# Reading side-chain substitutions in a minibinder against Hfq

The target is Hfq from Acidobacteriota, a bacterial RNA-binding protein. Its site spans a helix, neighboring strands and flanking loops, and faces an 89-residue helical minibinder.

Target sequence: MNKPSSGTINIQDPFFYQLRKESKTVHLYLLSGKRLTGVIRRFDRFSVILENHGQEQLVYKHAVASIAPVSAFPDKTQPDEPEI

Starting binder: DEEEDLSEDDFLLLYLAYSIESFIRAYRELERRGDMTERQRRLLDLLMRMQERYVRILKRRKHKVSPRYADFVEEVIREFEELRREYYA

The predicted pose of the binder on its target:
Amino acid sequence: MNKPSSGTINIQDPFFYQLRKESKTVHLYLLSGKRLTGVIRRFDRFSVILENHGQEQLVYKHAVASIAPVSAFPDKTQPDEPEI
Amino acid sequence: DEEEDLSEDDFLLLYLAYSIESFIRAYRELERRGDMTERQRRLLDLLMRMQERYVRILKRRKHKVSPRYADFVEEVIREFEELRREYYA
């Protein structure tokens, strides 16, 4: 019997696992105002490894203001798109 | 558990929810630092518009999310609305 009443489900692991599994390209909007683009290859509680053009870089999750898809959600699945 | 087959709805809705949660955290961090640059403020303004649209989608589609994620989605919506109220005050 798990701990059902607390509702503390780990959302990040399934989400990042699927991003990694499907090699989805994402934009990471950084607090600096810069935008990184790449595929998430690895992740842990504090960071992700983003690959772009064969180069991997460590990005701390704390430095990320937002994560958004890059064509990973075509017109029919893009956020805030009109109904098609 | 390792039930990794997120439905298409679950994946989209969690993607939006995580994006919103990340934005809230980033906003609160910049508030705490107290020295937000103009470039950061423009970034937050741009992202605020994006998150408002994500929240609209979440509110319309949250009934499609698996029950195990429903509390997370509801919490993120509530936290965003609180932040939004402060932002426009």
């Amino acid at each position: 019997m798990n701990k059902p009443s607390s509702g503390t489900i780990n959302i990040q692991d399934p989400f990042f696992y699927q991003l990694r599994k499907e090699s989805k390209t994402v934009h990471l909007y950084l607090l600096s105002g810069k935008r990184l683009t790449g595929v998430i290859r690895r992740f842990d509680r504090f960071s992700v490894i983003l690959e772009n053009h064969g180069q991997e870089q460590l990005v701390y999750k704390h430095a990320v203001a937002s994560i958004a898809p890059v064509s990973a959600f075509p017109d029919k699945t893009q956020p805030d798109e009109p109904e098609i | 558990d390792e039930e990794e087959d997120l439905s298409e709805d679950d994946f989209l809705l969690l993607y939006l929810a995580y994006s919103i949660e990340s934005f809230i955290r980033a906003y609160r961090e910049l508030e705490r630092r107290g020295d937000m640059t103009e470039r950061q403020r423009r970034l937050l303004d741009l992202l605020m518009r994006m998150q408002e649209r994500y929240v609209r989608i979440l509110k319309r589609r949250k009934h499609k999310v698996s029950p195990r994620y429903a509390d997370f989605v509801e919490e993120v919506i509530r936290e965003f609305e609180e932040l939004r109220r402060e932002y426009y005050a």

Every structure and outcome here is computed, with nothing measured in a laboratory. Each step is compared with the parent, the best design so far. Substitutions are always in the binder.

## Step 1: Position 25

Leucine goes in place of Arg25, a first-helix residue that hydrogen-bonds to the backbone of target Lys61 and Val64. Predicted affinity is lower, and the model finds no reliable binding arrangement. Leucine's side chain cannot donate hydrogen bonds, which may explain the loss.

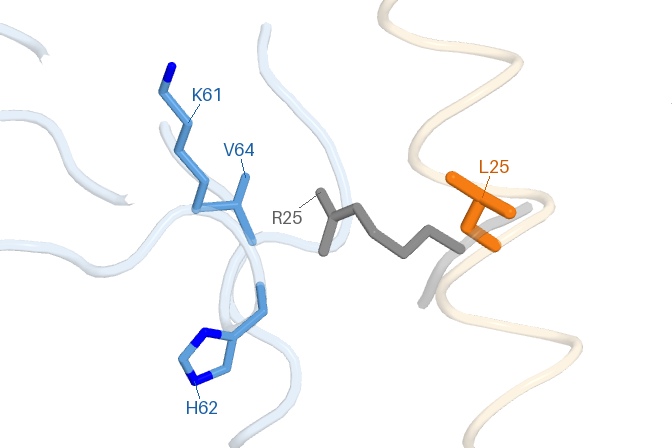
Leucine (new, orange) in place of Arg25 (old, gray), with target Lys61, His62 and Val64 in blue. Here and below, any dashes link polar atoms that lie close in one sampled model; the text follows the consensus of the predictions, so the two can differ.

## Step 2: Positions 26 and 68

This step puts phenylalanine in place of Ala26, which rests against target Leu31 and Ala65, and tyrosine in place of third-helix Arg68, which grazes target Ile9. The pair lowers predicted affinity and leaves the placement uncertain. A ring may crowd alanine's space, though either substitution could be responsible.

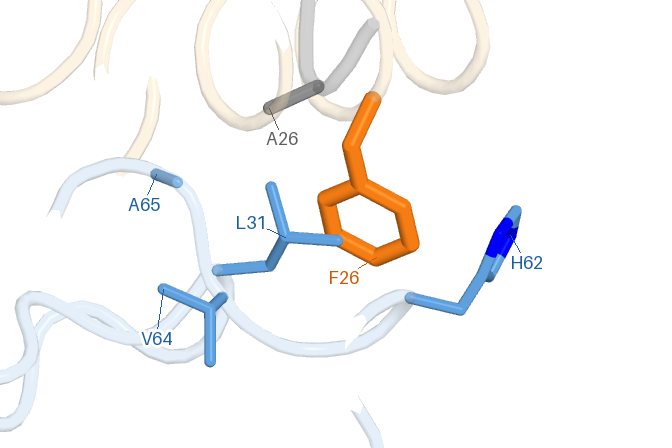
Phenylalanine in place of Ala26, overlaid on the parent's pose, with target Leu31, Val64 and Ala65.

## Step 3: Positions 12 and 54

Phenylalanine goes in place of first-helix Leu12, which touches target Phe73, and aspartate in place of second-helix Tyr54, which lies against target Pro79. Predicted affinity drops, with no dependable model of the complex. Aspartate offers little nonpolar surface to a proline, but the two effects are not separated here.

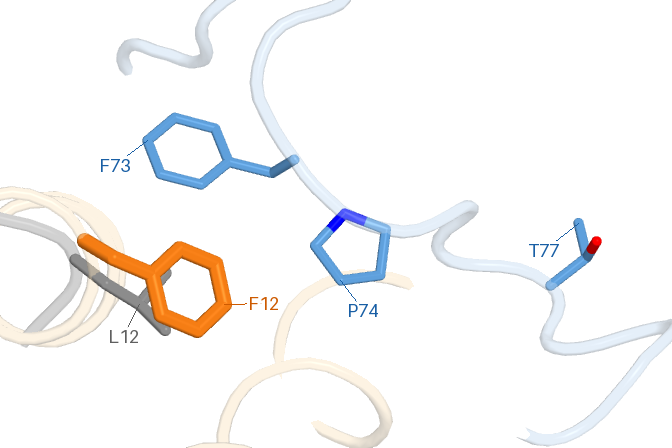
Phenylalanine in place of Leu12, with target Phe73, Pro74 and Thr77.

## Step 4: Position 26

Glutamate is tried in place of Ala26, beside target Leu31 and Ala65. The result is lower predicted affinity and an unresolved binding mode. Both variants at this position add bulk, so this nonpolar spot probably suits a small side chain, and burying a charge would add a further cost.

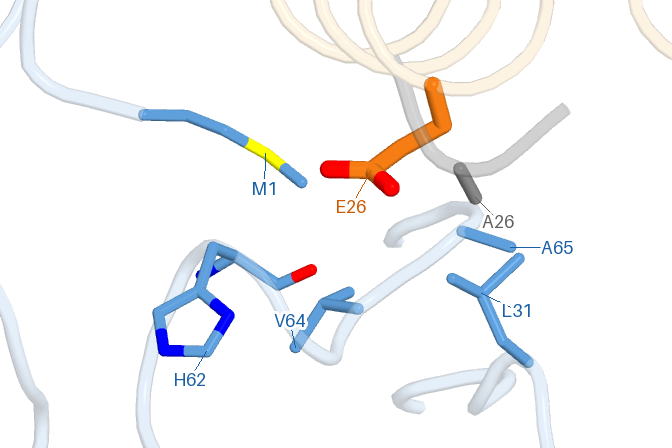
Glutamate in place of Ala26, with target Leu31, His62, Val64 and Ala65.

## Step 5: Position 72

Alanine goes in place of Phe72, a third-helix residue touching target Ile11. Predicted affinity is about the same, so the parent stays. Ala72 has no lasting target contact, while binder Leu43 picks up target Ile84. The ring seems dispensable, perhaps because binder Leu14 and Tyr69 also cover target Ile11.

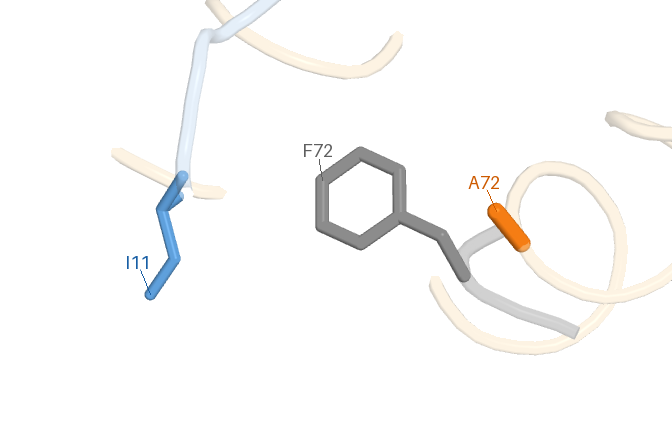
Alanine in place of Phe72, with target Ile11.

## Step 6: Positions 11 and 50

Here we have tryptophan in place of Phe11 and glutamate in place of Met50. First-helix Phe11 nestles among target Phe15, Gln18, Leu19, Lys24 and Phe73, while second-helix Met50 brushes target Ser66. Predicted affinity falls, and the binder cannot be placed with confidence. Either an oversized ring or a charge near the interface could account for this.

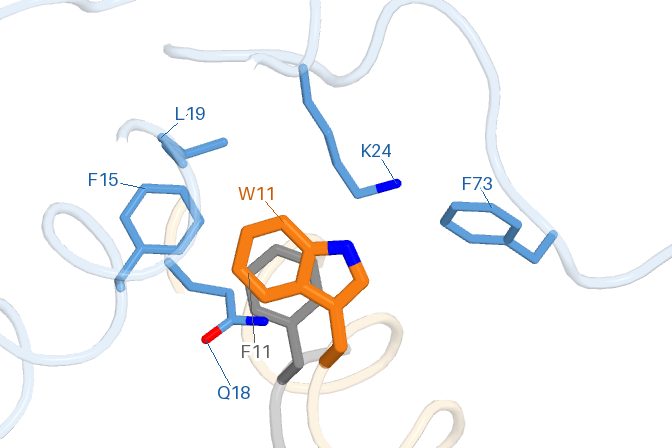
Tryptophan in place of Phe11, with target Phe15, Gln18, Leu19, Lys24 and Phe73.

## Step 7: Positions 3 and 15

Tyrosine goes in place of Glu3, a loop residue without lasting target contact, and phenylalanine in place of Tyr15. That first-helix tyrosine touches target Phe15, Ile67, Ala68, Pro69 and Phe73 and hydrogen-bonds to the Ala68 backbone.

Predicted affinity is much higher, and this design becomes the parent. Binder Tyr3 meets target Ile11. Binder Phe15 gives up the hydrogen bond but additionally reaches target Leu19 and Val26, suggesting that this greasy pocket suits a ring without a hydroxyl. Binder Ser19 and Ser22 gain hydrogen bonds to the target strand, while Arg53 and Tyr54 release target Asp80 and Pro79. Neither substitution can be credited alone.

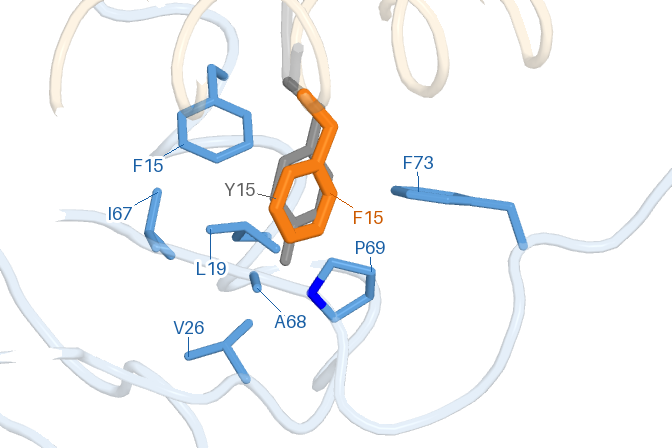
Phenylalanine in place of Tyr15, with target Phe15, Leu19, Val26, Ile67, Pro69 and Phe73.

## Step 8: Positions 39 and 75

Lysine goes in place of second-helix Arg39, which leans on target Gly33, and alanine in place of third-helix Glu75, which has no steady partner on the target. Predicted affinity hardly moves, and the parent is kept. Lys39 hydrogen-bonds to the backbone of target Ser32, apparently an even trade, and Ala75 stays out of contact.

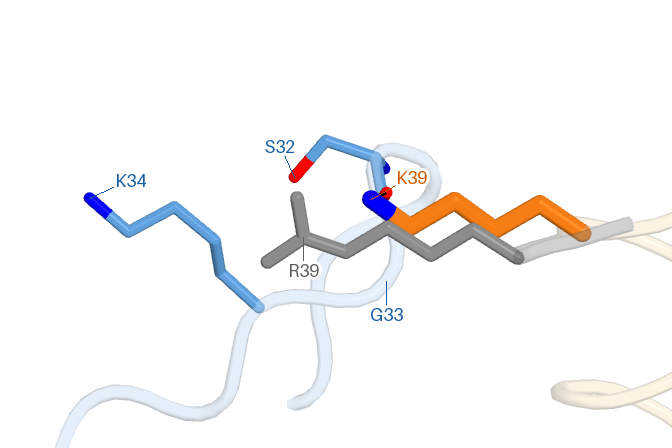
Lysine in place of Arg39, with target Ser32, Gly33 and Lys34.

## Step 9: Positions 6 and 15

This step puts lysine in place of Leu6, a loop residue against target Pro14 and Gln18, and methionine in place of Phe15, in the pocket around target Leu19 and Val26. Much lower predicted affinity follows, with no trustworthy placement. Flexible methionine may fill the pocket poorly, and lysine puts a charge where a nonpolar contact was. Either could matter.

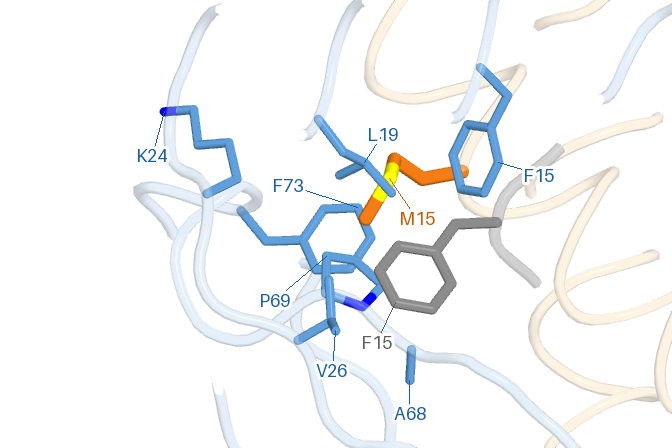
Methionine in place of Phe15, with target Phe15, Leu19, Val26, Pro69 and Phe73.

## Step 10: Positions 11 and 68

Tyrosine goes in place of Phe11, which touches target Phe15, Gln18, Leu19 and Lys24, and valine in place of Arg68, now without steady target contact. Predicted affinity is lower. Yet Tyr11 keeps those neighbors, Val68 reaches target Ile9, and binder Ser19 and Leu43 add packing. The contacts do not explain the decline, though a partly buried hydroxyl is one possibility.

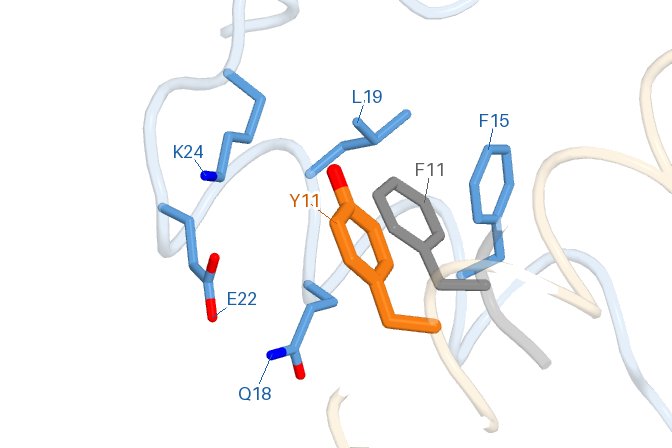
Tyrosine in place of Phe11, with target Phe15, Gln18, Leu19, Glu22 and Lys24.

## Step 11: Position 68

Leucine is tried in place of Arg68, which holds no lasting contact with the target. Predicted affinity is essentially unchanged, and the parent remains. Leu68 finds no partner either. This tolerance hints that Tyr11 caused the previous decline, although valine is not tested alone.

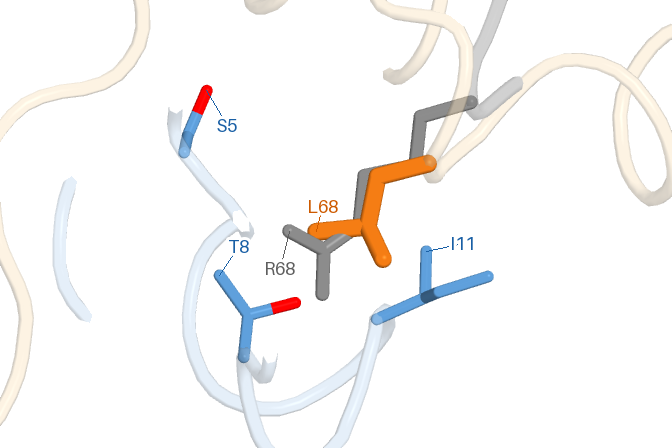
Leucine in place of Arg68, with target Ser5, Thr8 and Ile11.

## Step 12: Positions 16 and 47

Lysine goes in place of first-helix Leu16, which touches target Phe73, and phenylalanine in place of second-helix Leu47, which sits against target Tyr29 and Ser66. Predicted affinity falls sharply, and no convincing complex emerges. A charge beside a nonpolar ring and extra bulk against the strands are both plausible causes.

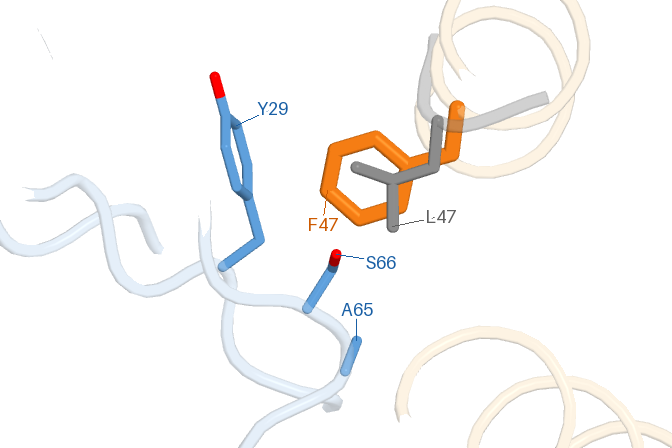
Phenylalanine in place of Leu47, overlaid on the parent's pose, with target Tyr29, Ala65 and Ser66.

## Step 13: Position 19

Methionine goes in place of first-helix Ser19, which hydrogen-bonds to target Ser66 and the backbone of target Ile67. Predicted affinity is far lower, and the binding mode becomes uncertain. Methionine lacks the hydroxyl and needs more room, so it probably disrupts a close polar fit against the strand.

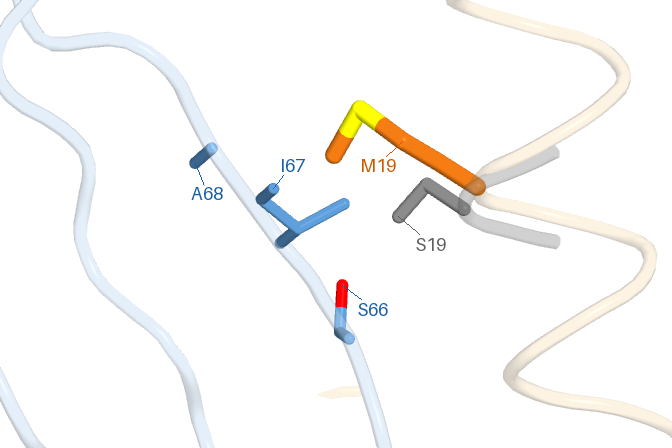
Methionine in place of Ser19, with target Ser66, Ile67 and Ala68.

## Step 14: Positions 8 and 53

We put lysine in place of first-helix Glu8 and glycine in place of second-helix Arg53. The old residues only skim target Lys76 and Glu81, respectively. Predicted affinity holds level, so neither is carried forward. The new residues make no steady target contact, suggesting peripheral positions, although binder Phe15 loses target Phe73 and Arg39 loses target Gly33.

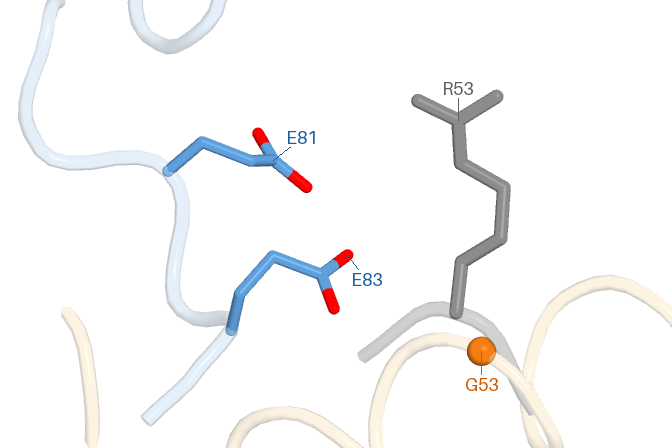
Glycine in place of Arg53, with target Glu81 and Glu83.

## Step 15: Positions 40 and 69

Phenylalanine goes in place of second-helix Gln40, which hydrogen-bonds to the backbone of target Leu31, and methionine in place of third-helix Tyr69, which touches target Pro14. Predicted affinity declines. The binder shifts, with Phe40 only grazing target Leu31 and Met69 meeting target Ile11. Binder Ser22, Arg39 and Leu43 also lose contacts. Gln40 may help position the binder, but its role is not isolated.

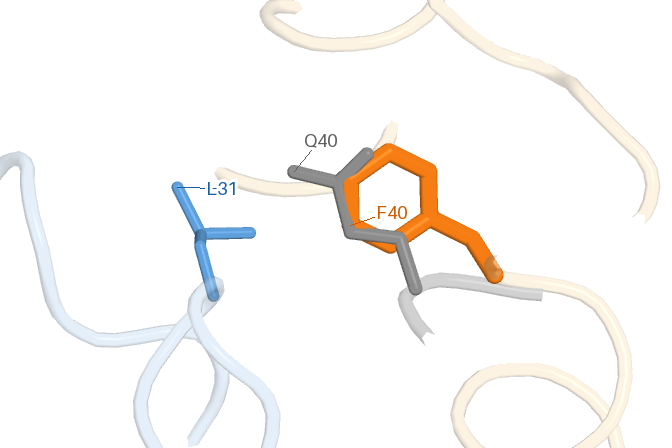
Phenylalanine in place of Gln40, with the parent overlaid on the new pose, beside target Leu31.

## Step 16: Position 79

Leucine goes in place of Glu79, a third-helix residue with no steady target contact. There is no clear change in predicted affinity, and the parent stands. Leu79 stays unengaged, and binder Phe15 slips from target Phe73. Nonpolar surface probably offers little without something to pack against.

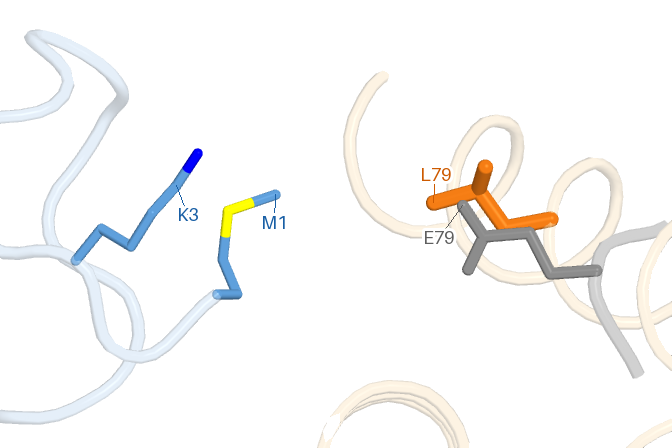
Leucine in place of Glu79, with target Met1 and Lys3.

## Step 17: Position 12

Phenylalanine is tried alone in place of Leu12, next to target Phe73. Predicted affinity is higher, making this the new parent. Phe12 keeps the same partner, and a broader ring-to-ring contact may explain the gain. This points to Asp54 as the problem in step 3, though the parent was different there.

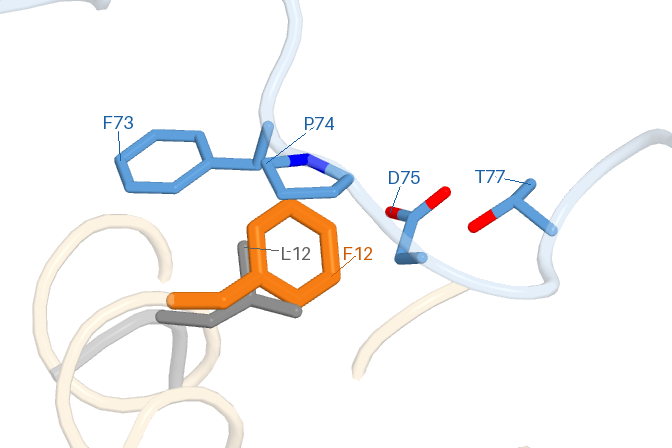
Phenylalanine in place of Leu12, with target Phe73, Pro74, Asp75 and Thr77.

## Step 18: Positions 8 and 22

Lysine goes in place of Glu8, which brushes target Pro74, and leucine in place of first-helix Ser22, which hydrogen-bonds to the backbone of target Ala65. Predicted affinity rises, and both substitutions enter the parent.

Leu22 trades the hydrogen bond for packing against target Ser66 and Ile67, while Lys8 only skims target Asp75 and Lys76. Binder Tyr18 releases target Ile67, and Leu46 and Tyr54 pick up target Ile84 and Pro79. Leu22 is the likelier contributor, since Lys8 was in a neutral pair in step 14, but it is not tested alone.

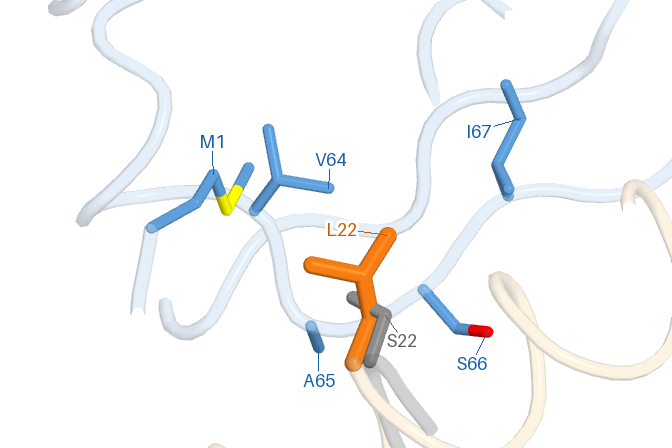
Leucine in place of Ser22, with target Val64, Ala65, Ser66 and Ile67.

## Step 19: Positions 18 and 46

Valine goes in place of first-helix Tyr18, which covers target Gln12, Phe15 and Phe16, and phenylalanine in place of second-helix Leu46, which touches target Ile84. Predicted affinity is similar, so the parent is retained. Val18 keeps only target Phe15, and Phe46 moves to target Tyr29. Binder Leu6, Asp9 and Tyr54 lose contacts too. The substitutions may offset each other, or both may matter little.

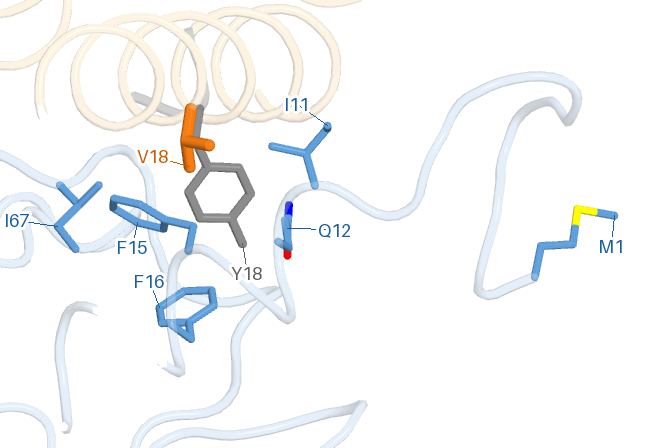
Valine in place of Tyr18, with target Gln12, Phe15, Phe16 and Ile67.

## The resulting design

The best design comes from step 18 and carries Tyr3, Lys8, Phe12, Phe15 and Leu22. Its interface is confidently modelled, and its predicted affinity is far higher than the starting binder's.

Final binder: DEYEDLSKDDFFLLFLAYSIELFIRAYRELERRGDMTERQRRLLDLLMRMQERYVRILKRRKHKVSPRYADFVEEVIREFEELRREYYA

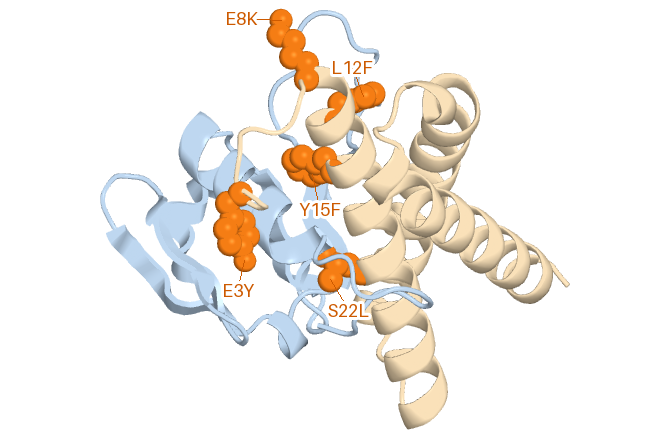
The final complex, with the target pale blue, the binder pale orange and the substituted side chains as orange spheres.

## What this target wants

The predictions favor a first helix that presents phenylalanines at binder positions 11, 12 and 15 to the nonpolar surface around target Phe15, Leu19, Val26 and Phe73. In the final model, binder Tyr3 and Leu6 extend that coverage along the target helix near Pro14.

Along the target strand from Ala65 to Ile67, they favor a small hydrogen-bonding serine at binder position 19, leucine at 22 and alanine at 26. Binder Leu16, Gln40 and Leu47 are worth keeping, though the evidence comes from paired substitutions. Arg25 matters in the starting design, even though its hydrogen bonds are absent from the final model.

The predictions argue against bulk at binder positions 19 and 26 and, less certainly, against larger rings at 11 or charges in place of nonpolar contacts. Binder positions 53, 68, 72, 75 and 79 appear tolerant, and adding nonpolar side chains where they do not reach the target brings no predicted gain.